# A nanobody against a BrnT family toxin, one mutant at a time

The surface this nanobody covers on its target, a BrnT family toxin from Pseudomonadota, combines an acidic loop, strands with exposed backbone, a hydrophobic patch and a helix near the C terminus. All three CDRs reach it. Structures and outcomes alike are computed here, inferred from predictions of the complex rather than measured.

Target: MGPALKFDWDDDKASSNVAKHGIGFEYAVRVFLDADRVDFDVSRSEDGEERRKTVGMIEQRLFAVVYTERPSSIRIISARRCNGKEQRRYGTFQA

Starting nanobody: QVQLVESGGGLVQAGGSLTLSCVASGRTFLANAMGWFRQAPGKEREFVAAIRTRDGRTNYADSVKGRFTISRDDAKNTVYLQMNSLKPEETAVYYCAAGSNLRQLIRGEGGLYWGQGTQVTVSS

Structure prediction before any mutation:
């Protein structure tokens, strides 16, 4: 791992994510260690900033993590287990 | 963000050679693959070559196999494209690209980081 990574998030969104999906953001950031993860642009005009989704593996399970890049950090917005479409897309890019 | 800066473009006679360089900076850990695309005037951007950063696996467009070589200097976060036996139809702006996944990069799908491009002109 190169220089230290800074991840941050809104604490209320992190709590809500655990309530909804059972996944903490501190666990979810491990998707960035998957060198085969697949990134998508998921920005919407109302967001006011670019949003990206990465689909990657943690401990043999696939997760979809929505994030945005800020000057000093990667901000985590949501995290959940992948749906069937995301799992198939991930498989499409493996060789 | 991953920033990509290309260099090495220029004018060369058909049959000649040219080496392009692309230096990556910023959050380079986000880039697990780097490569090259090109866009000729009035044409769609097309894939040229890619390299996976962890093990150096390469992939080439059929039109350049045997003539172009992609390589990487890990210490410098730099990717090179050696272009030999250049043809006039290879006149284009060459773009460096970086992505989280080699196969996604090859397909040119969304989620890639792009350089601003360097002009290559091959005179007949």
């Amino acid at each position: 791992m190169g220089p230290a990574l800074k991840f941050d998030w809104d604490d209320d969104k992190a709590s809500s994510n655990v309530a909804k999906h059972g996944i903490g953001f501190e666990y979810a950031v491990r998707v960035f260690l998957d060198a085969d993860r697949v990134d998508f642009d998921v920005s919407r005009s109302e967001d006011g900033e670019e949003r990206r989704k990465t689909v990657g593996m943690i401990e043999q399970r696939l997760f979809a993590v929505v994030y945005t890049e800020r000057p000093s950090s990667i901000r985590i917005i949501s995290a959940r287990r992948c749906n069937g479409k995301e799992q198939r897309r991930y498989g499409t890019f493996q060789a | 963000q991953v920033q990509l800066v290309e260099s090495g473009g220029g004018l060369v006679q058909a049959g000649g050679s040219l080496t392009l360089s692309c230096v990556a900076s910023g959050r380079t850990f986000l880039a697990n693959a780097m490569g090259w695309f090109r866009q000729a005037p009035g044409k769609e951007r097309e894939f040229v070559a890619a390299i996976r950063t962890r093990d150096g696996r390469t992939n080439y467009a059929d039109s350049v196999k045997g003539r172009f070589t992609i390589s990487r200097d890990d210490a410098k976060n730099t990717v090179y494209l050696q272009m030999n036996s250049l043809k006039p139809e290879e006149t284009a702006v060459y773009y460096c690209a970086a992505g989280s996944n080699l196969r996604q990069l090859i397909r040119g799908e969304g989620g890639l980081y792009w350089g601003q491009g360097t002009q290559v002109t091959v005179s007949s």

Numbering is sequential along each chain, with no antibody scheme applied. Every replacement is in the binder, and each mutant is built on and compared with the running best, initially the starting design.

## The loops around target A35 and D36

N32F ranks far lower. In CDR1, the binder's N32 rests against target A35 and hydrogen-bonds to its backbone. Phenylalanine has no polar group to offer and needs much more room, either of which may matter. The model finds no reliable placement for this mutant, so there are no new contacts to read.

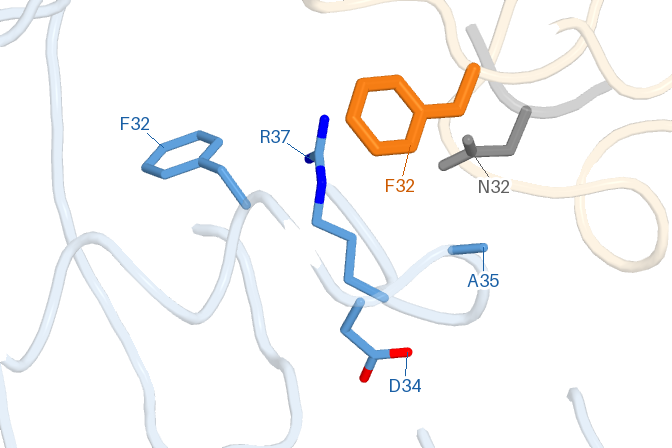
N32F near target F32, D34, A35 and R37, with the old side chain gray, the new one orange and the target's residues blue. Dashes in these pictures mark polar contacts in a single prediction; the text follows the consensus of the predictions, so the two can differ.

With N32G, R103P and E109D together, predicted binding is far weaker. Glycine removes the side chain that meets target A35. In CDR3, proline constrains the backbone where R103 lay against target F93 and A95, and aspartate shortens the acid that paired with target R89. The complex becomes uncertain, and no single replacement can be blamed.

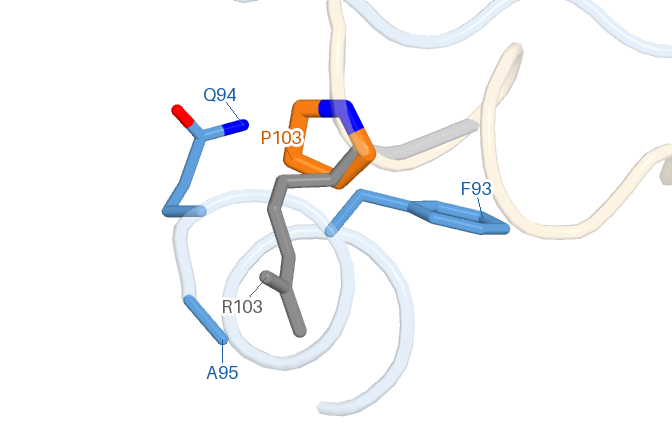
R103P beside target F93, Q94 and A95.

The CDR2 mutant R52I, R54V, R57P is expected to be a far weaker binder. Originally the binder's R54 forms a salt bridge with target D36, its R52 grazes the same residue, and its R57 hydrogen-bonds to the backbone of target A95. Stripping that much positive charge from beside an acidic loop could explain why no convincing complex emerges.

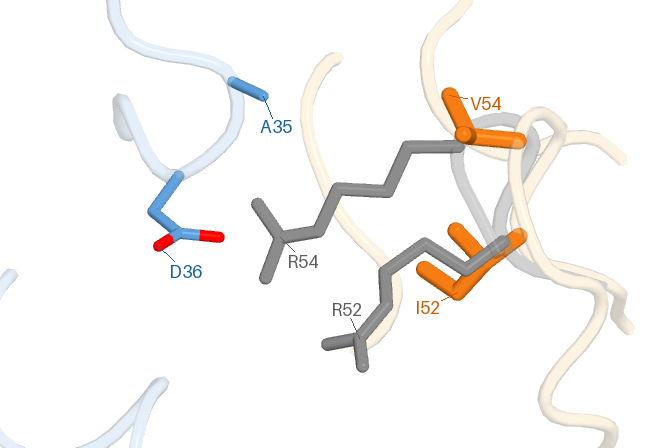
R54V and R52I near target A35 and D36.

## Target R37 to D39 and the neighbouring surfaces

S100T ranks far lower. The binder's S100, in CDR3, fits against target R37 and D39 and hydrogen-bonds to the backbone of both. Threonine keeps the hydroxyl and adds only a methyl group, yet the binding arrangement becomes unreliable. I infer a snug site that depends on the exact geometry of serine.

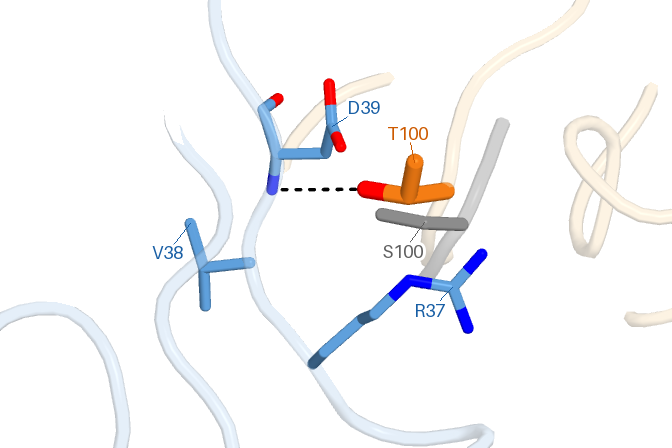
S100T next to target R37, V38 and D39.

Predicted binding is far weaker for F29Y too. The binder's F29, in CDR1, nestles among target L5, F32 and I74, all hydrophobic. A hydroxyl on the ring might crowd this patch or be buried without a partner, though the modelled complex is too uncertain to tell.

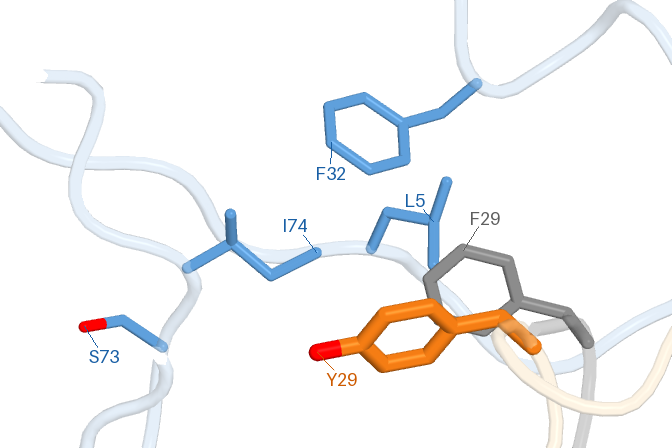
F29Y among target L5, F32, S73 and I74.

Combining R52H, R57Y and N101Y gives a far lower rank. CDR2 gives up arginines near target D36 and A95. In CDR3, a bulky ring displaces N101, whose small amide hydrogen-bonds to the backbone of target D36 and lies against V38. Lost charge and added bulk are both plausible causes, with no dependable structure to separate them.

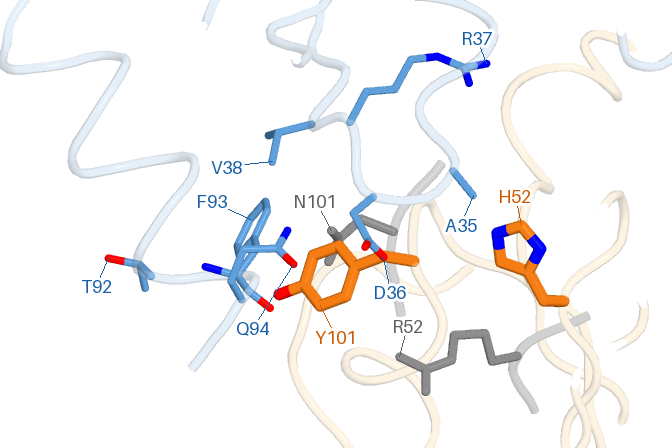
N101Y and R52H with target A35 to V38 and T92 to Q94.

S100R is expected to be a far weaker binder. Arginine might seem a good partner for target D39, but the serine's hydrogen bonds go to backbone at close range. A long side chain probably cannot fit there, and the model cannot settle on a placement.

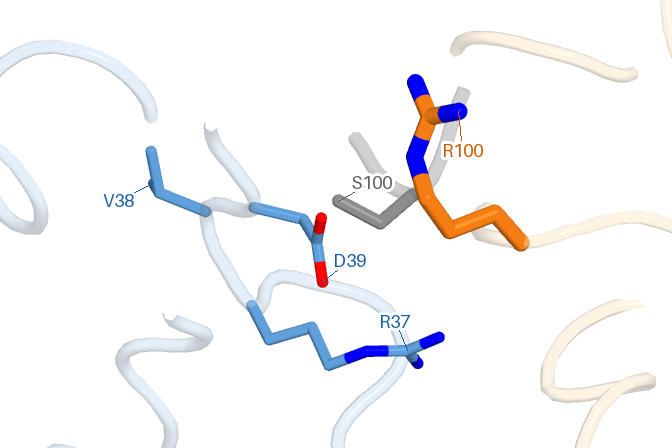
S100R against target R37, V38 and D39.

The mutant carrying R52N, R57N and S100D ranks far lower, without a trustworthy complex. The asparagines take away charge and reach near target D36 and A95. Aspartate puts a negative charge beside target D39 and, unlike serine, cannot donate a hydrogen bond from its charged side chain. Any of these may contribute.

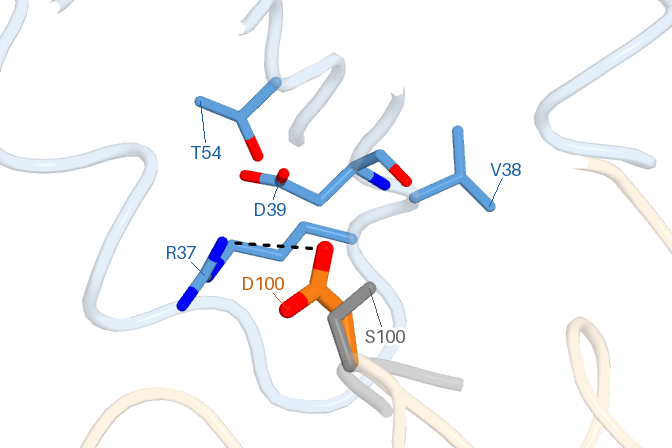
S100D with target R37, V38, D39 and T54.

For L30R, R54L and S100G together, predicted binding is far weaker. The binder's L30 loses its hydrophobic match with target F32, R54L removes the salt bridge to target D36, and glycine leaves no hydroxyl for the R37 to D39 stretch. With all the CDRs altered and the docking unresolved, this says little about glycine alone.

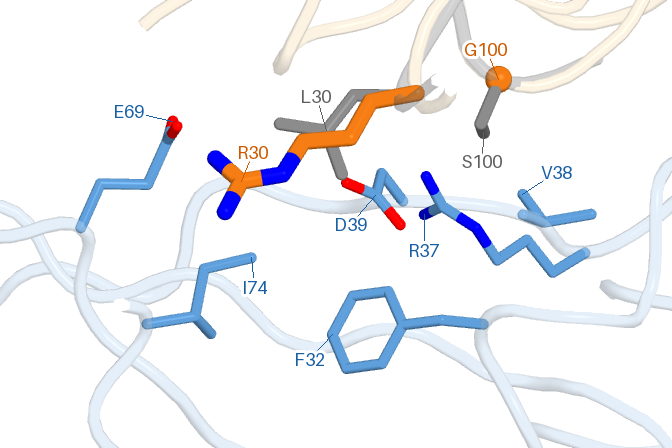
L30R and S100G, laid onto the earlier design's pose, near target F32, R37, D39 and I74.

R54Y, N101M and R103K in combination rank far lower. Tyrosine cannot form a salt bridge with target D36, and methionine lacks the amide that bonded to that residue's backbone. Lysine keeps the charge of binder R103 but loses its flat guanidinium group near target F93. No credible complex remains to show which loss counts.

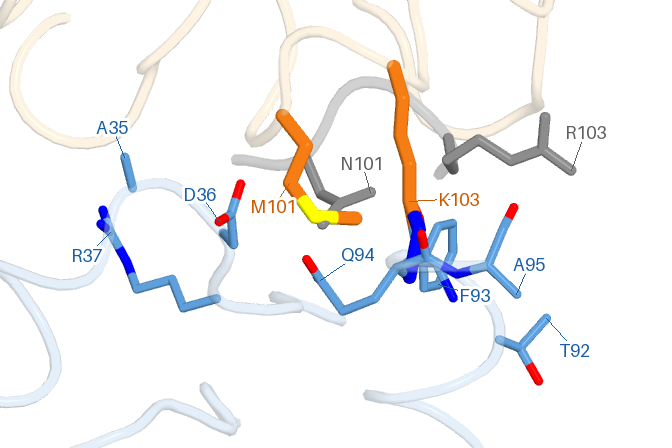
N101M and R103K between target A35 to R37 and T92 to A95.

## Across the site, from target F32 to F93

Q104R is expected to be a far weaker binder. The binder's Q104, in CDR3, hydrogen-bonds to the backbone of target D39 and leans on F93. Arginine brings a positive charge near target R89 and the hydrophobic V38 and F40. That may be a poor match, although the new side chain's position is not reliably predicted.

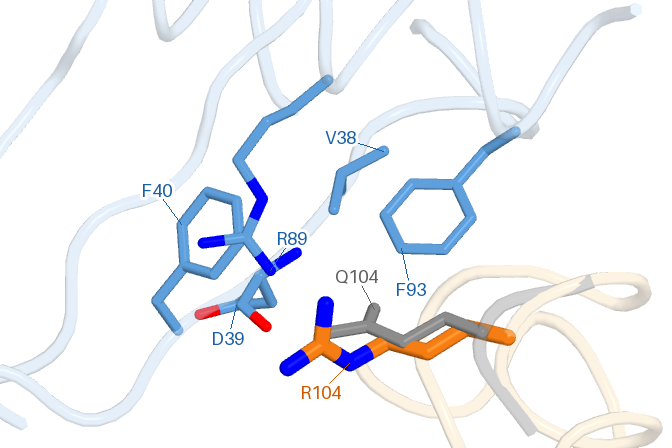
Q104R amid target V38, D39, F40, R89 and F93.

On its own, L30R makes predicted binding far weaker and leaves the complex in doubt. Leucine covers target F32 while its backbone hydrogen-bonds to target R37. Arginine has the same backbone, so the likelier problem is a long, charged group on a hydrophobic spot close to another arginine. This replacement could by itself account for the earlier triple mutant that contained it.

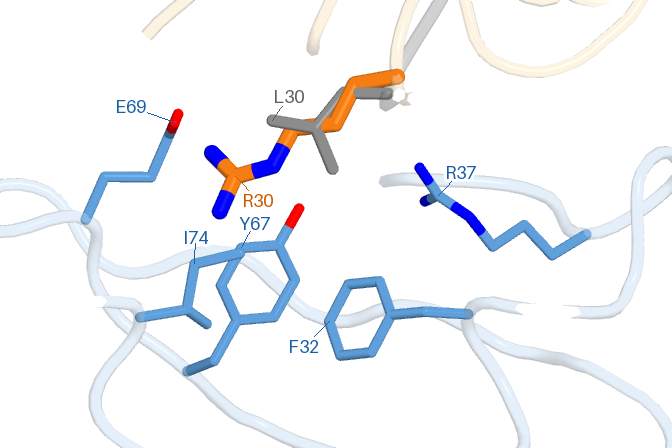
L30R, laid onto the earlier design's pose, with target F32, R37, Y67, E69 and I74.

N32A, G110E and G111S together rank far lower. Alanine drops the hydrogen bond to target A35. In CDR3, G110 only brushes target D39, so glutamate there risks acid-to-acid repulsion, while serine adds a polar side chain at G111, whose backbone bonds to target R52. The prediction is too unsettled to apportion the effect.

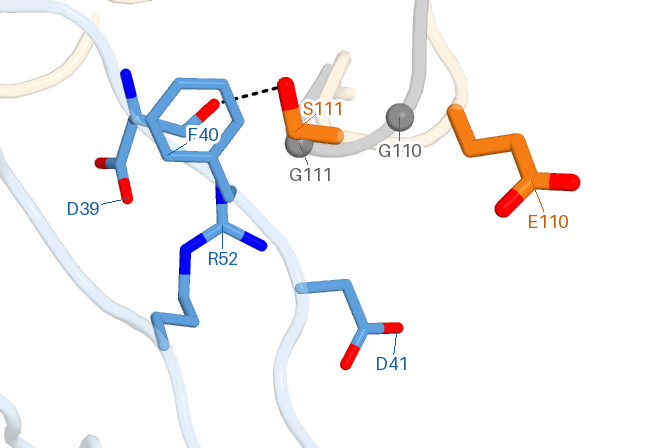
G111S and G110E beside target D39, F40, D41 and R52.

Adding R107G and Y113F along with S100R also yields a far lower rank and no firm placement. Glycine removes the side chain that met target F93, and phenylalanine lacks the hydroxyl with which binder Y113 bonds to target E69. Since S100R alone already ranks far lower, the other replacements cannot be judged here.

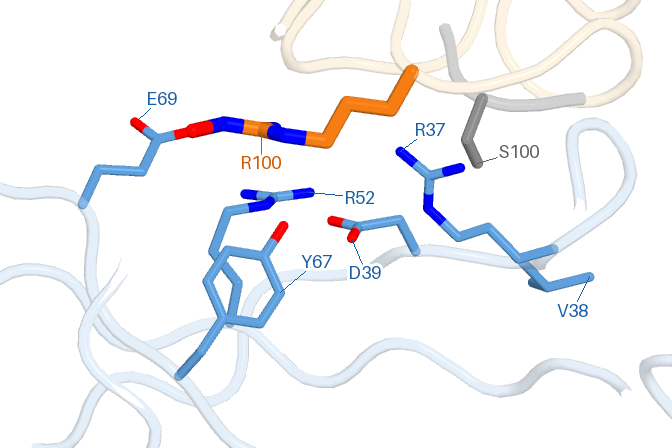
S100R with target R37 to D39, R52, Y67 and E69.

The mutant with F29Y, N32L and R57K is expected to be a far weaker binder. It brings the hydroxyl back to the patch around target I74, swaps the amide at target A35 for a hydrocarbon, and shortens the side chain reaching target A95. The binding mode is again unclear, and F29Y may be explanation enough.

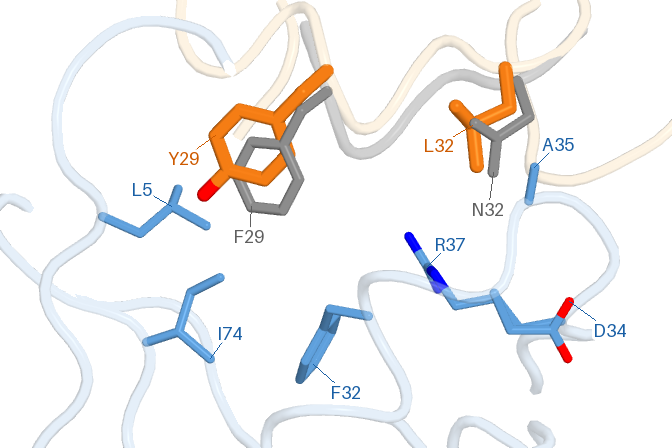
F29Y and N32L, laid onto the earlier design's pose, near target L5, F32, A35 and I74.

## CDR3 along target D36 to F40

N101D ranks far lower. Aspartate is nearly the same shape as asparagine, but it trades the amide's hydrogen-bond donor for a negative charge. Losing the bond to the backbone of target D36 while placing an acid beside that acidic residue is a reasonable explanation, though no dependable complex confirms it.

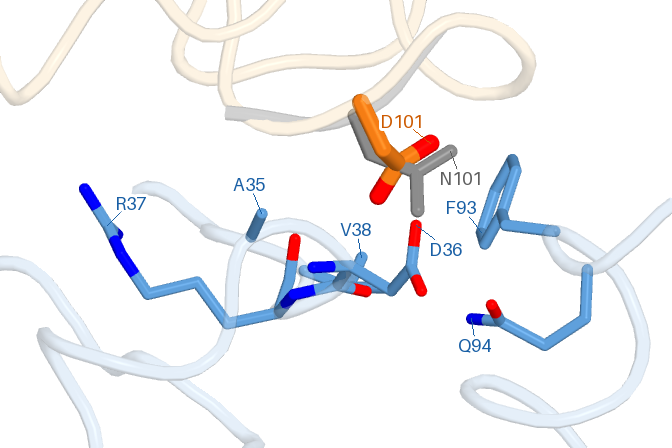
N101D, laid onto the earlier design's pose, with target A35 to V38, F93 and Q94.

With S100Q, predicted binding is far weaker and the docking uncertain. Glutamine can hydrogen-bond, but it is much longer than the serine that fits against target R37 and D39. As with threonine and arginine, polarity apparently does not make up for extra size.

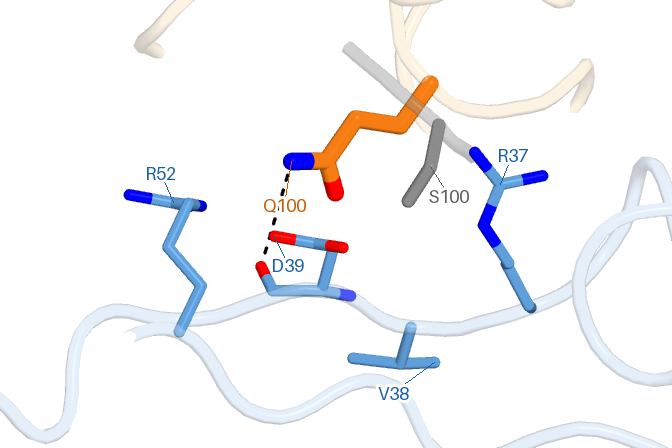
S100Q near target R37, V38, D39 and R52.

Q104Y ranks higher and becomes the running best. Where glutamine bonded to the backbone of target D39, tyrosine lies against target V38 and hydrogen-bonds to the backbone of R89 in the helix. Elsewhere, binder R103 gains a bond to the backbone of target Y90, and binder E109 loses touch with target F93.

Tyrosine seems to suit this gap between strand and helix because it offers a ring for the hydrophobic surface and an uncharged polar tip for the backbone. Arginine is also large but ranked far lower here, so size alone is unlikely to be the reason.

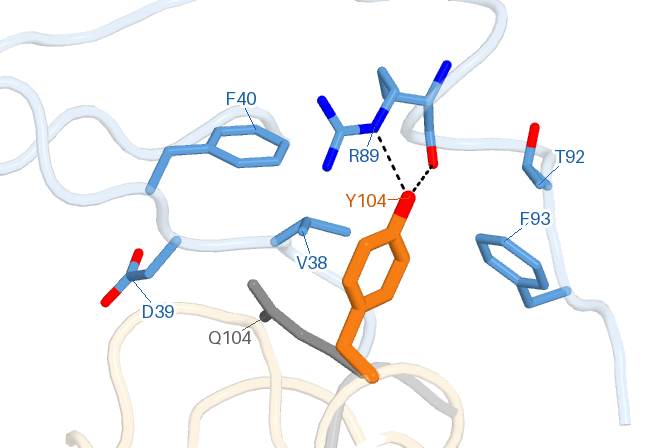
Q104Y between target V38 to F40 and R89, T92 and F93.

Built on Q104Y, the mutant with R52K, T53L and G111L is expected to be a stronger binder, and all its replacements are carried forward. Binder K52 rests on target A35 and forms a salt bridge with D36, which the arginine only grazed. Position 53 has no consistent target contact before or after. Binder G111 offered a backbone bond to target R52, whereas L111 lies against target D39, F40 and R52 and pairs backbone to backbone with D39.

Binder Y104 now reaches target F40 as well. Meanwhile, binder N32 loses its hydrogen bond to target A35, R54 its salt bridge to D36, and R103 its bond to Y90. Lysine appears to take over the pairing with D36 while leucine adds hydrophobic coverage, but the replacements came together and none can be credited alone.

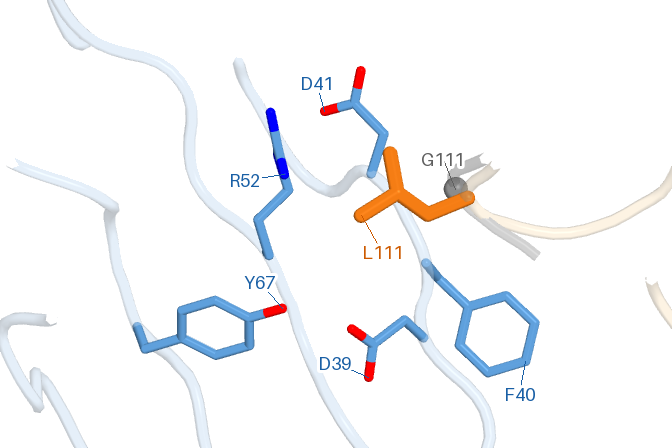
G111L with target D39, F40, D41, R52 and Y67.

## The whole interface

The overall best design carries R52K, T53L, Q104Y and G111L. It ranks far higher than the start, and its interface is predicted with confidence.

Final nanobody: QVQLVESGGGLVQAGGSLTLSCVASGRTFLANAMGWFRQAPGKEREFVAAIKLRDGRTNYADSVKGRFTISRDDAKNTVYLQMNSLKPEETAVYYCAAGSNLRYLIRGEGLLYWGQGTQVTVSS

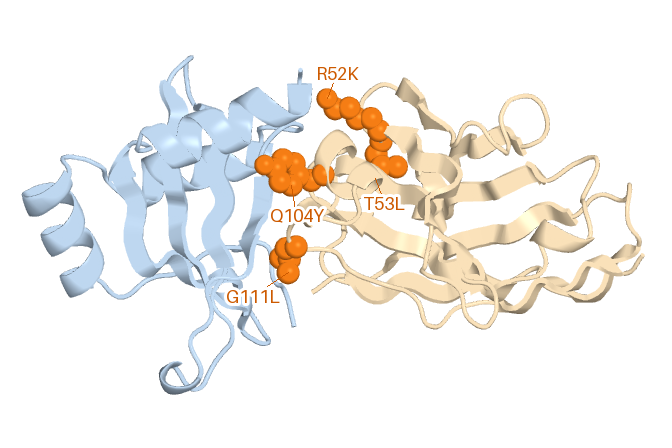
The final complex, with the target pale blue, the binder pale orange and the side chains that differ from the start as orange spheres.

The predictions favor a binder that follows the exposed backbone of target D36 to D39 with small, neutral hydrogen-bonding side chains: serine at binder position 100 and asparagine at 101. Anything larger at 100, or an acid at 101, is best avoided.

In CDR1 they favor hydrophobic side chains, F29 and L30, over the patch around target F32 and I74, where an added hydroxyl or charge ranks far lower. Binder N32 stays against target A35, and every mutant that replaced it ranked far lower, though only phenylalanine was tried alone. Binder R27 and Y113 both engage target E69 in the final model, but neither was tested in isolation.

The clearest predicted gain is tyrosine at 104, which ends up against target V38, F40 and F93 with a hydrogen bond to the helix, at a position where arginine is disfavored. With less certainty, the predictions also favor leucine at 111 over target F40 and a positive CDR2 side chain paired with target D36, supplied here by K52.